# Design review: a minibinder against a staphylococcal pathogenicity island protein

The target was a pathogenicity island protein from Staphylococcus, or possibly one domain of it. Its binding site was a mostly helical surface of aliphatic and aromatic side chains, with polar residues among them and a loop at one end.

Target sequence: MSLLESAKESVKETARKDAEFIKLECLKHEMKSDVISMISKEKQSLKQYNDDFENLIQAIFELKGTLIFGFEGKTADAMVETMGKYHSKVVEDQKAIESCIRSCKTYDGWL

Starting binder, 77 residues: MSAEEKAKEALSDFADRIEERVDNPDASKFQILLELNFIDIMAEVQIDQSELSEEFKEELREIKERVEELRERAERR

Backbone model:
Amino acid sequence: MSLLESAKESVKETARKDAEFIKLECLKHEMKSDVISMISKEKQSLKQYNDDFENLIQAIFELKGTLIFGFEGKTADAMVETMGKYHSKVVEDQKAIESCIRSCKTYDGWL
Amino acid sequence: MSAEEKAKEALSDFADRIEERVDNPDASKFQILLELNFIDIMAEVQIDQSELSEEFKEELREIKERVEELRERAERR
């Protein structure tokens, strides 16, 4: 019967559209998960840089007394100032990295 | 031991500790480069001081050359 066959084709087309919709939603979810995983790996890498900066600061502190011991006046002042400037630059870079880490949370929310 | 001799020894010993790690893929490349930059900066500030001996400054220039060699090795990793 022509009308019955036409109704059967309409049901098949609806089922096909539903299957395509479900596949597309699964694909979007997988892409979101993959992007979130990449962002998480980048955040972990940035946190490792901060640990490396902390280790450097500790090394500077450990060497300070030995490096400047026995120097006087302008020489001692120049070495302390140079160490202080380098330490300040490390702290600035730590702050910049922490800001990048906060920005990664924004990307998580967009996907 | 003089201040100059102690400072040279401290920087050389620090460079020795870096060299022990420089070829190790498990050691942080970034931390090594930061430490090398510190040695270089501390050598340079002392070279700039007019009251220090030229013999000492030449030893510090040798340490700076060693720092550059270690940097190249670390960057090749």

The binder's second helix made most of the starting interface, running from target Tyr49 and Phe53 past Tyr86 to Met79. Its first helix lay against target Leu63, Leu67 and the loop residue Phe71, while the loop after its second helix met target Thr75. All structures and binding changes described here were computed predictions, not experimental observations.

## 1. E4M+Q46E+L52F+F56G

Much weaker binding was computed for E4M+Q46E+L52F+F56G than for the starting design, which remained the baseline. Binder Gln46 had rested on target Met79, while binder Leu52, Phe56 and, marginally, Glu4 had met target Phe71. The candidate could not be placed reliably. Deleting an aromatic side chain and putting a charge beside methionine were plausible costs, but neither was isolated.

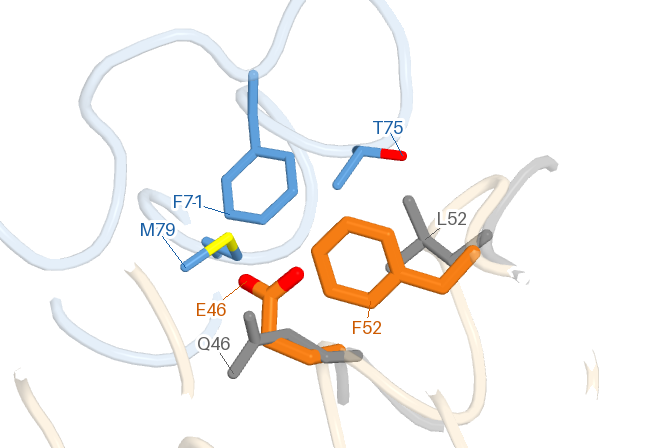
Q46E and L52F overlaid on the earlier pose near target Phe71, Thr75 and Met79, with old side chains gray, new ones orange and target residues blue. Only one of the repeated predictions is pictured each time, with dashes for its possible hydrogen bonds; the description keeps to bonds found in a majority of the models.

## 2. E4V+F30W+F38I+L52V

E4V+F30W+F38I+L52V sharply weakened predicted binding and left no dependable pose. Binder Phe38 had sat among target Ile60, Leu63, Met83 and Tyr86, and the smaller isoleucine may have underfilled that hydrophobic patch. The other mutations, near target Tyr49 and Phe71 at opposite ends of the site, could also have contributed.

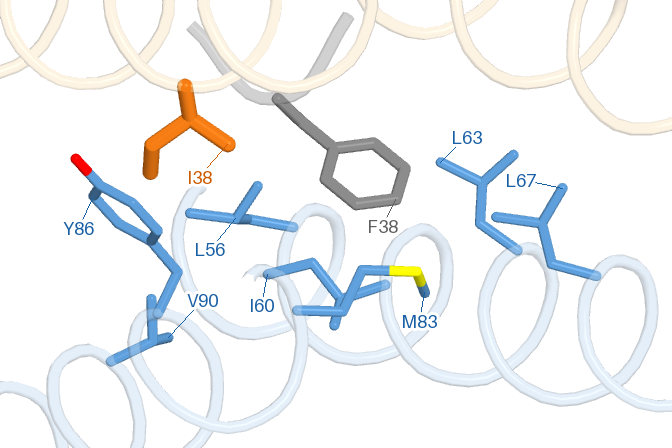
F38I among target Ile60, Leu63, Met83 and Tyr86.

## 3. N37L

Carrying N37L, the binder was predicted to be far weaker than the baseline. Binder Asn37 had only grazed target Tyr86, and the leucine version had no credible placement. So slight an original contact did not explain the loss.

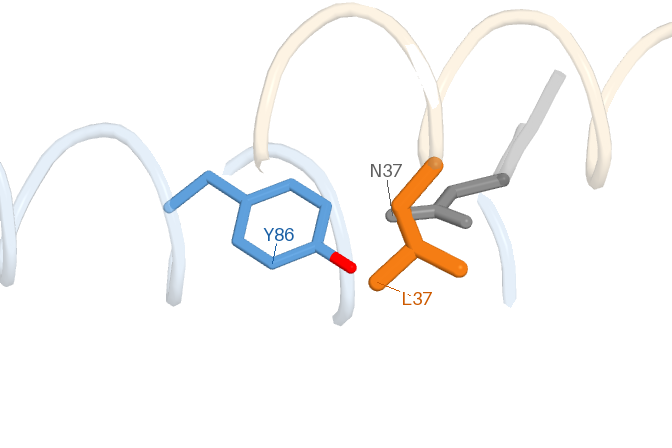
N37L beside target Tyr86.

## 4. Q46M

Relative to the baseline, Q46M raised predicted affinity and was carried forward. Glutamine at this second-helix position had touched target Met79; methionine kept that contact and also reached target Phe71. A flexible, nonpolar side chain probably suited these hydrophobic neighbors better than an amide, which is costly to remove from water.

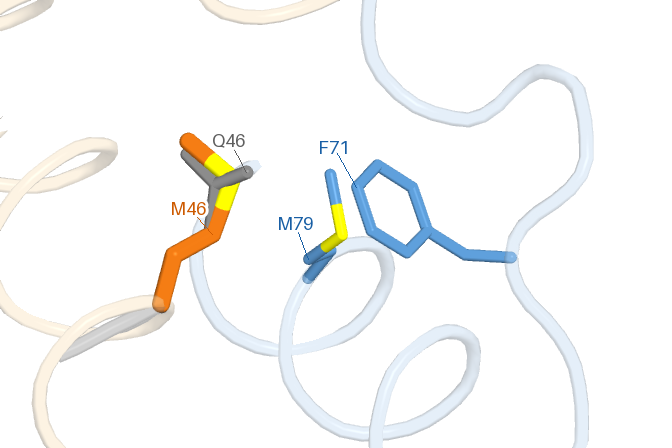
Q46M with target Phe71 and Met79.

## 5. Q31Y

Modelled affinity after Q31Y stood below that of the new baseline. Binder Gln31 had contacted target Asp52 and hydrogen-bonded to target Asn55, whereas tyrosine retained only Asp52. Binder Phe30 also lost target Tyr49, and binder Val45 lost target Thr82, suggesting that the bulky ring disturbed the seating of the second helix.

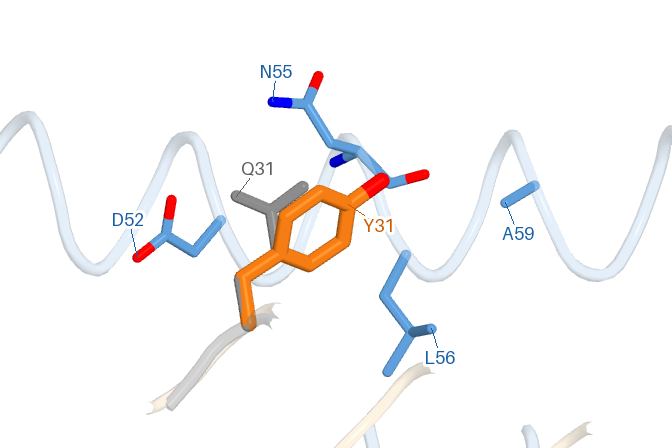
Q31Y near target Asp52, Asn55 and Leu56, with the old binder overlaid on the new pose.

## 6. L34V+F38Y+E51D+L52G

L34V+F38Y+E51D+L52G was a large loss for predicted binding, with no trustworthy complex. It shortened binder Leu34, which had met target Phe53 and Leu56, and removed the side chain of binder Leu52 from target Phe71. It also added a hydroxyl at the hydrophobic patch around binder Phe38 and shortened the hydrogen-bond partner of target Thr75. The effects could not be separated.

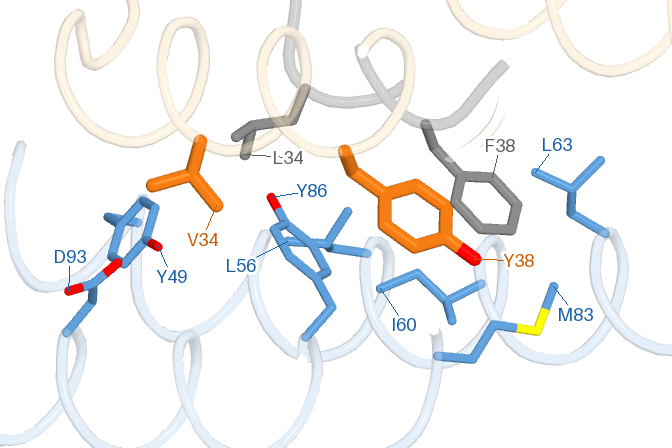
F38Y and L34V near target Leu56, Ile60, Met83 and Tyr86.

## 7. A10G

Essentially unaltered binding was computed for A10G, and the baseline kept alanine. Binder Ala10, in the first helix, had leaned on target Thr66; glycine only brushed target Leu63 and Thr66. New contacts from binder Glu4 to target Phe71 and binder Met42 to target Thr82 may have offset the missing methyl group.

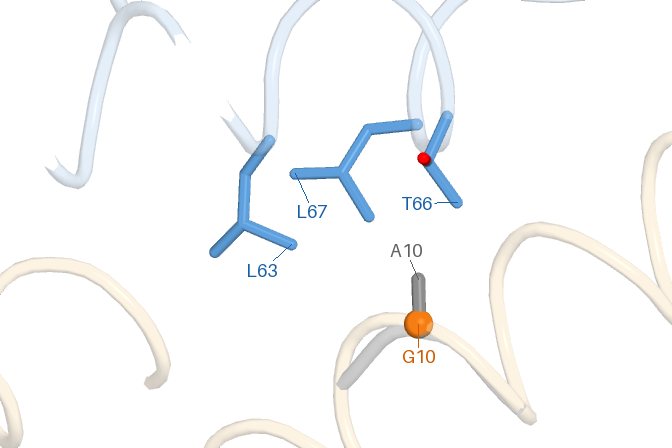
A10G facing target Leu63, Thr66 and Leu67.

## 8. N37L

N37L, now made alongside binder Met46, strengthened predicted binding and joined the baseline. Leucine settled against target Tyr86, plausibly offering the ring a better nonpolar surface than asparagine had. Binder Phe14 gained target Ile60, and binder Gln31 and Glu35 gained target Leu56, although Gln31 left target Asp52. Only Q46M distinguished this candidate from candidate 3, so the computed effect of N37L depended on its background.

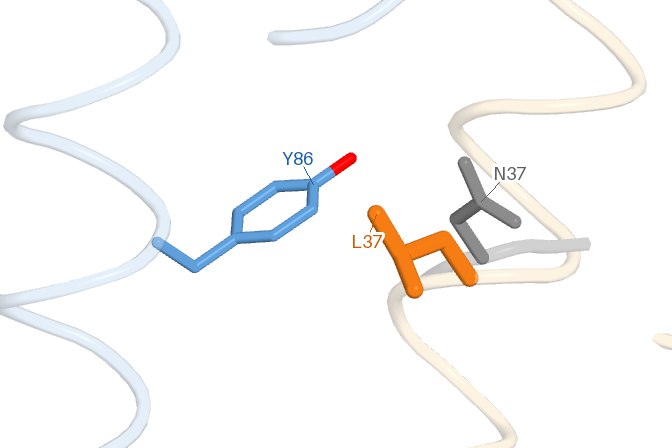
N37L next to target Tyr86.

## 9. Q31F

With Q31F, the binder was expected to be weaker than the baseline. Glutamine had contacted target Asn55 and Leu56; phenylalanine gave up Asn55 while adding target Tyr49, Asp52 and Phe53. Elsewhere, binder Ser28 lost its hydrogen bond to target Asp52, and the first helix lost contacts with target Ala59 and Phe69. As with tyrosine, a ring here appeared to fit at the expense of other contacts.

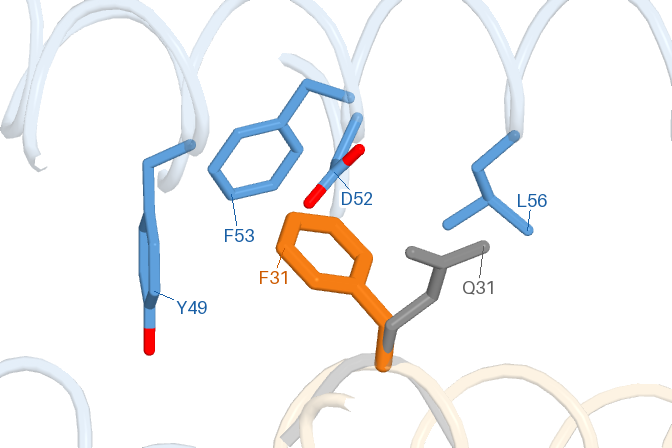
Q31F among target Tyr49, Asp52, Phe53 and Leu56, with the old binder overlaid on the new pose.

## 10. A7V+F30I+I41L+M46L

Against the baseline, A7V+F30I+I41L+M46L lowered modelled affinity. Binder Val7 added target Leu67, binder Ile30 and Leu46 kept their predecessors' partners, and binder Leu41 held target Tyr86 but lost Thr82. Elsewhere, contacts formed with target Leu63 and Asp52 while others broke with target Phe69 and Thr75. This mixed exchange singled out no mutation as the cause.

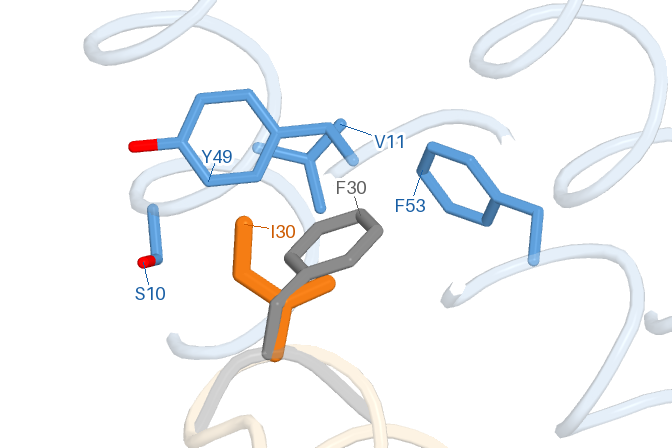
F30I near target Ser10, Val11, Tyr49 and Phe53, with the old binder overlaid on the new pose.

## 11. L52I

Predicted affinity after L52I fell below the baseline. This binder loop residue kept target Phe71 but lost target Thr75, and the contacts with target Ile60 and Leu56 gained in candidate 8 disappeared. Isoleucine branches closer to the backbone than leucine, which may have shifted the loop and the wider fit.

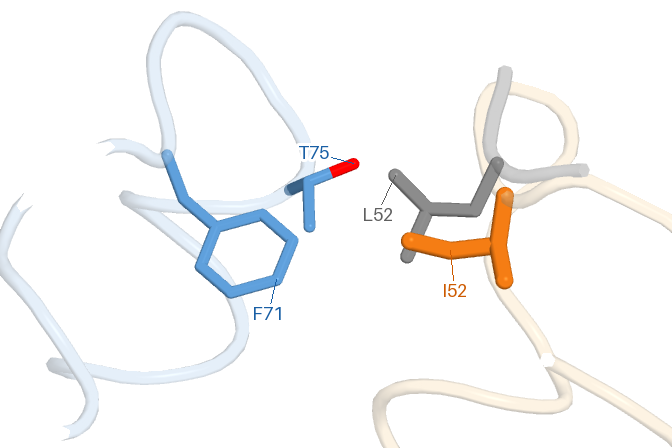
L52I beside target Phe71 and Thr75.

## 12. K6V+F30L+L34W+E51T

K6V+F30L+L34W+E51T was a gain for predicted binding, and all four mutations entered the baseline. Binder Trp34 preserved leucine's contacts with target Phe53 and Leu56 and the backbone hydrogen bond to target Tyr86, while adding packing against target Tyr86, Lys89 and Val90.

Binder Leu30 still met target Tyr49 and Phe53, and binder Thr51 maintained the hydrogen bond to target Thr75. Binder Val6 lost target Phe69 and merely skimmed Thr66, while binder Ser28 gained packing with target Asp52. The broad indole ring was a plausible source of the gain, but it was not tested alone.

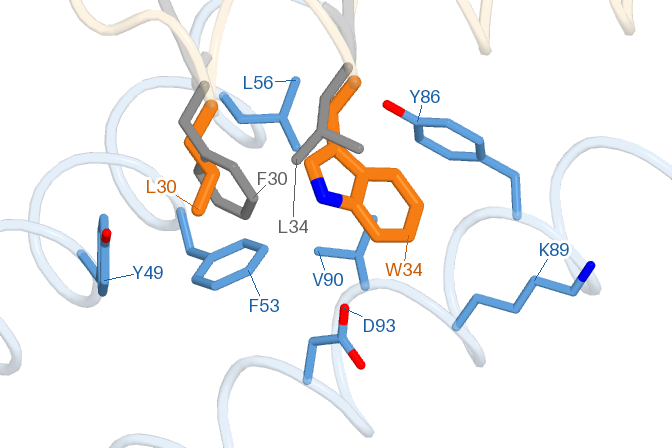
L34W and F30L with target Tyr49, Phe53, Leu56, Tyr86, Lys89 and Val90.

## 13. A7I

Far weaker binding was computed for A7I, and the binder's position became uncertain. Binder Ala7 had sat against target Phe71, where the first helix probably had little room for a large branched side chain. Valine in candidate 10 was consistent with this reading, though other mutations accompanied it.

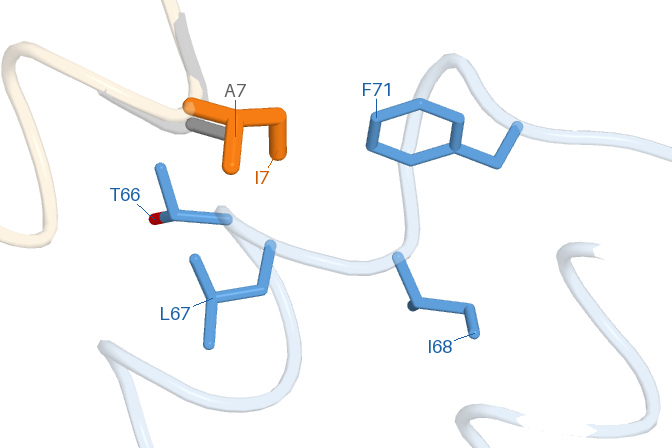
A7I overlaid on the earlier pose near target Thr66, Leu67, Ile68 and Phe71.

## 14. Q31P

Q31P greatly weakened modelled binding. Proline lost glutamine's contacts with target Asn55 and Leu56 and touched only target Asp52. Its short reach and constrained backbone probably suited this early part of the second helix poorly.

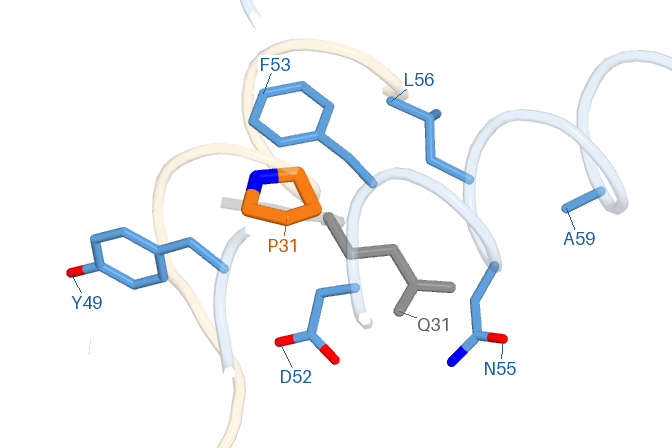
Q31P near target Asp52, Asn55 and Leu56.

## 15. F14W+L37W+F38E+V45Q

Carrying F14W+L37W+F38E+V45Q, the binder was predicted to be much weaker than the baseline and had no reliable pose. Polar groups replaced binder Phe38 at the central hydrophobic patch and binder Val45 beside target Ala78, Met79 and Thr82. Tryptophans enlarged the residues facing target Ile60 and Tyr86. Buried charge and crowding were both possible causes.

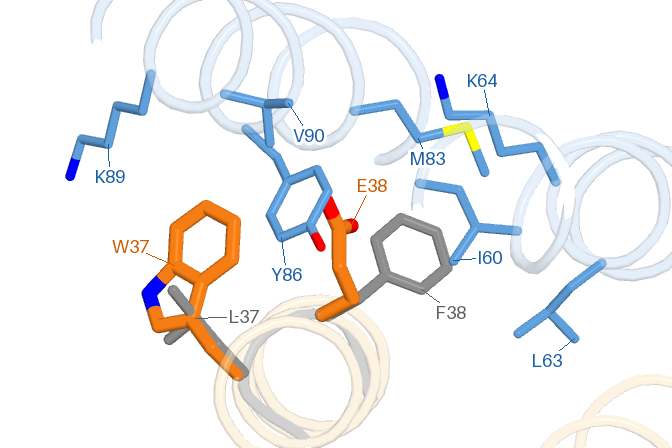
F38E and L37W overlaid on the earlier pose near target Ile60, Leu63, Lys64, Met83 and Tyr86.

## 16. L52M

L52M kept predicted affinity about at baseline and was not retained. Like isoleucine, methionine held target Phe71 and lost target Thr75. That loss alone therefore seemed insufficient to explain candidate 11, and side-chain shape may have mattered more.

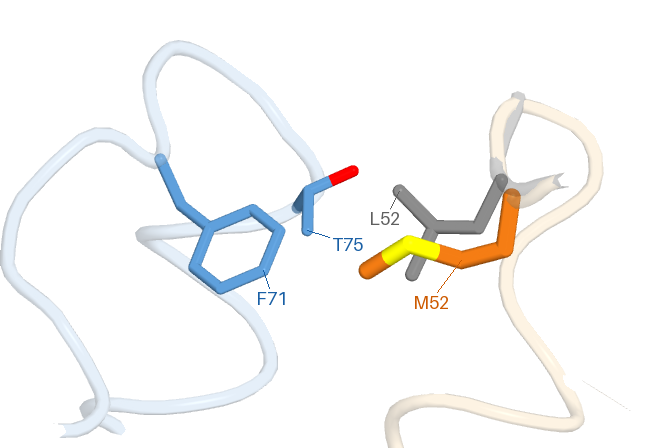
L52M beside target Phe71 and Thr75.

## 17. F38V

Computed affinity after F38V stood far below the baseline, with no convincing bound arrangement. Binder Phe38 had contacted target Ile60, Leu63, Lys64, Leu67, Met83 and Tyr86. This single mutation isolated the position's importance, and valine was probably too short to bridge the patch.

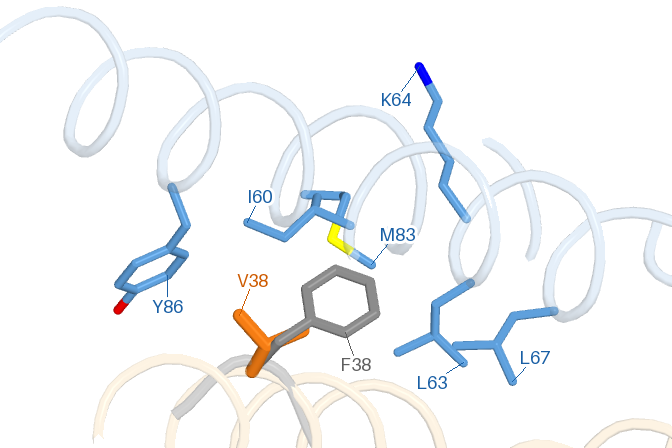
F38V among target Ile60, Leu63, Lys64, Leu67, Met83 and Tyr86.

## 18. L30I+W34R+I41L+V45N

L30I+W34R+I41L+V45N was a large loss for modelled binding and left the pose unresolved. Arginine put a charge where binder Trp34 had spanned target Phe53 to Val90, and asparagine put an amide where binder Val45 had met target Met79. Either could have disrupted nonpolar packing, although binder Ile30 and Leu41 had also appeared in the unfavorable candidate 10.

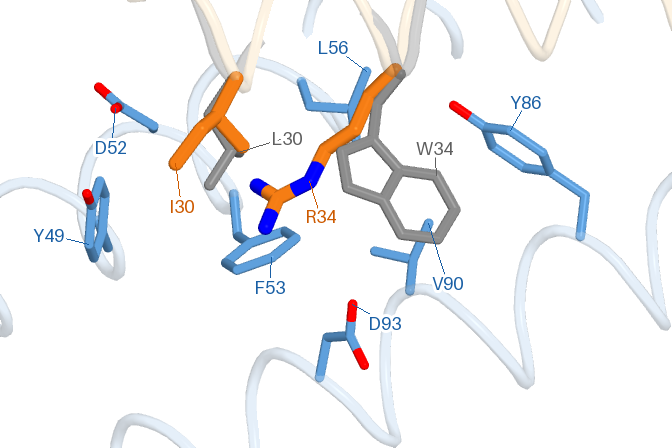
W34R and L30I overlaid on the earlier pose near target Tyr49, Phe53, Leu56, Tyr86 and Val90.

## The final design and what the target favored

Candidate 12 was the best design overall, carrying K6V+F30L+L34W+N37L+Q46M+E51T relative to the start. Its predicted binding was far better than that of the starting design, and its interface was modelled with confidence.

Final sequence: MSAEEVAKEALSDFADRIEERVDNPDASKLQILWELLFIDIMAEVMIDQSTLSEEFKEELREIKERVEELRERAERR

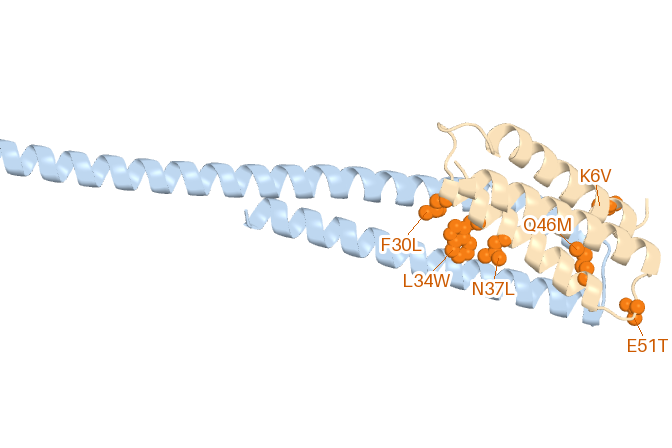
The whole final complex, with the target pale blue, the binder pale orange and side chains that differ from the start as orange spheres.

The predictions favored a continuous hydrophobic face on the binder's second helix, centered on Phe38 against target Ile60, Leu63, Met83 and Tyr86. Every candidate that replaced this phenylalanine fared far worse. Single mutations supported binder Met46 against target Phe71 and Met79 and, once Met46 was present, binder Leu37 against target Tyr86. Binder Trp34, Leu30 and the hydrogen-bonding Thr51 were supported only as part of a group. Binder Ile41, Met42 and Val45 completed the nonpolar face, with Phe14 alongside, though none was tested alone.

Around that face, the predictions favored a small residue at binder position 7, glutamine at 31, and leucine or methionine at 52. They argued against isoleucine at 7 or 52, aromatic rings or proline at 31 and, less certainly, polar or charged replacements within the hydrophobic face.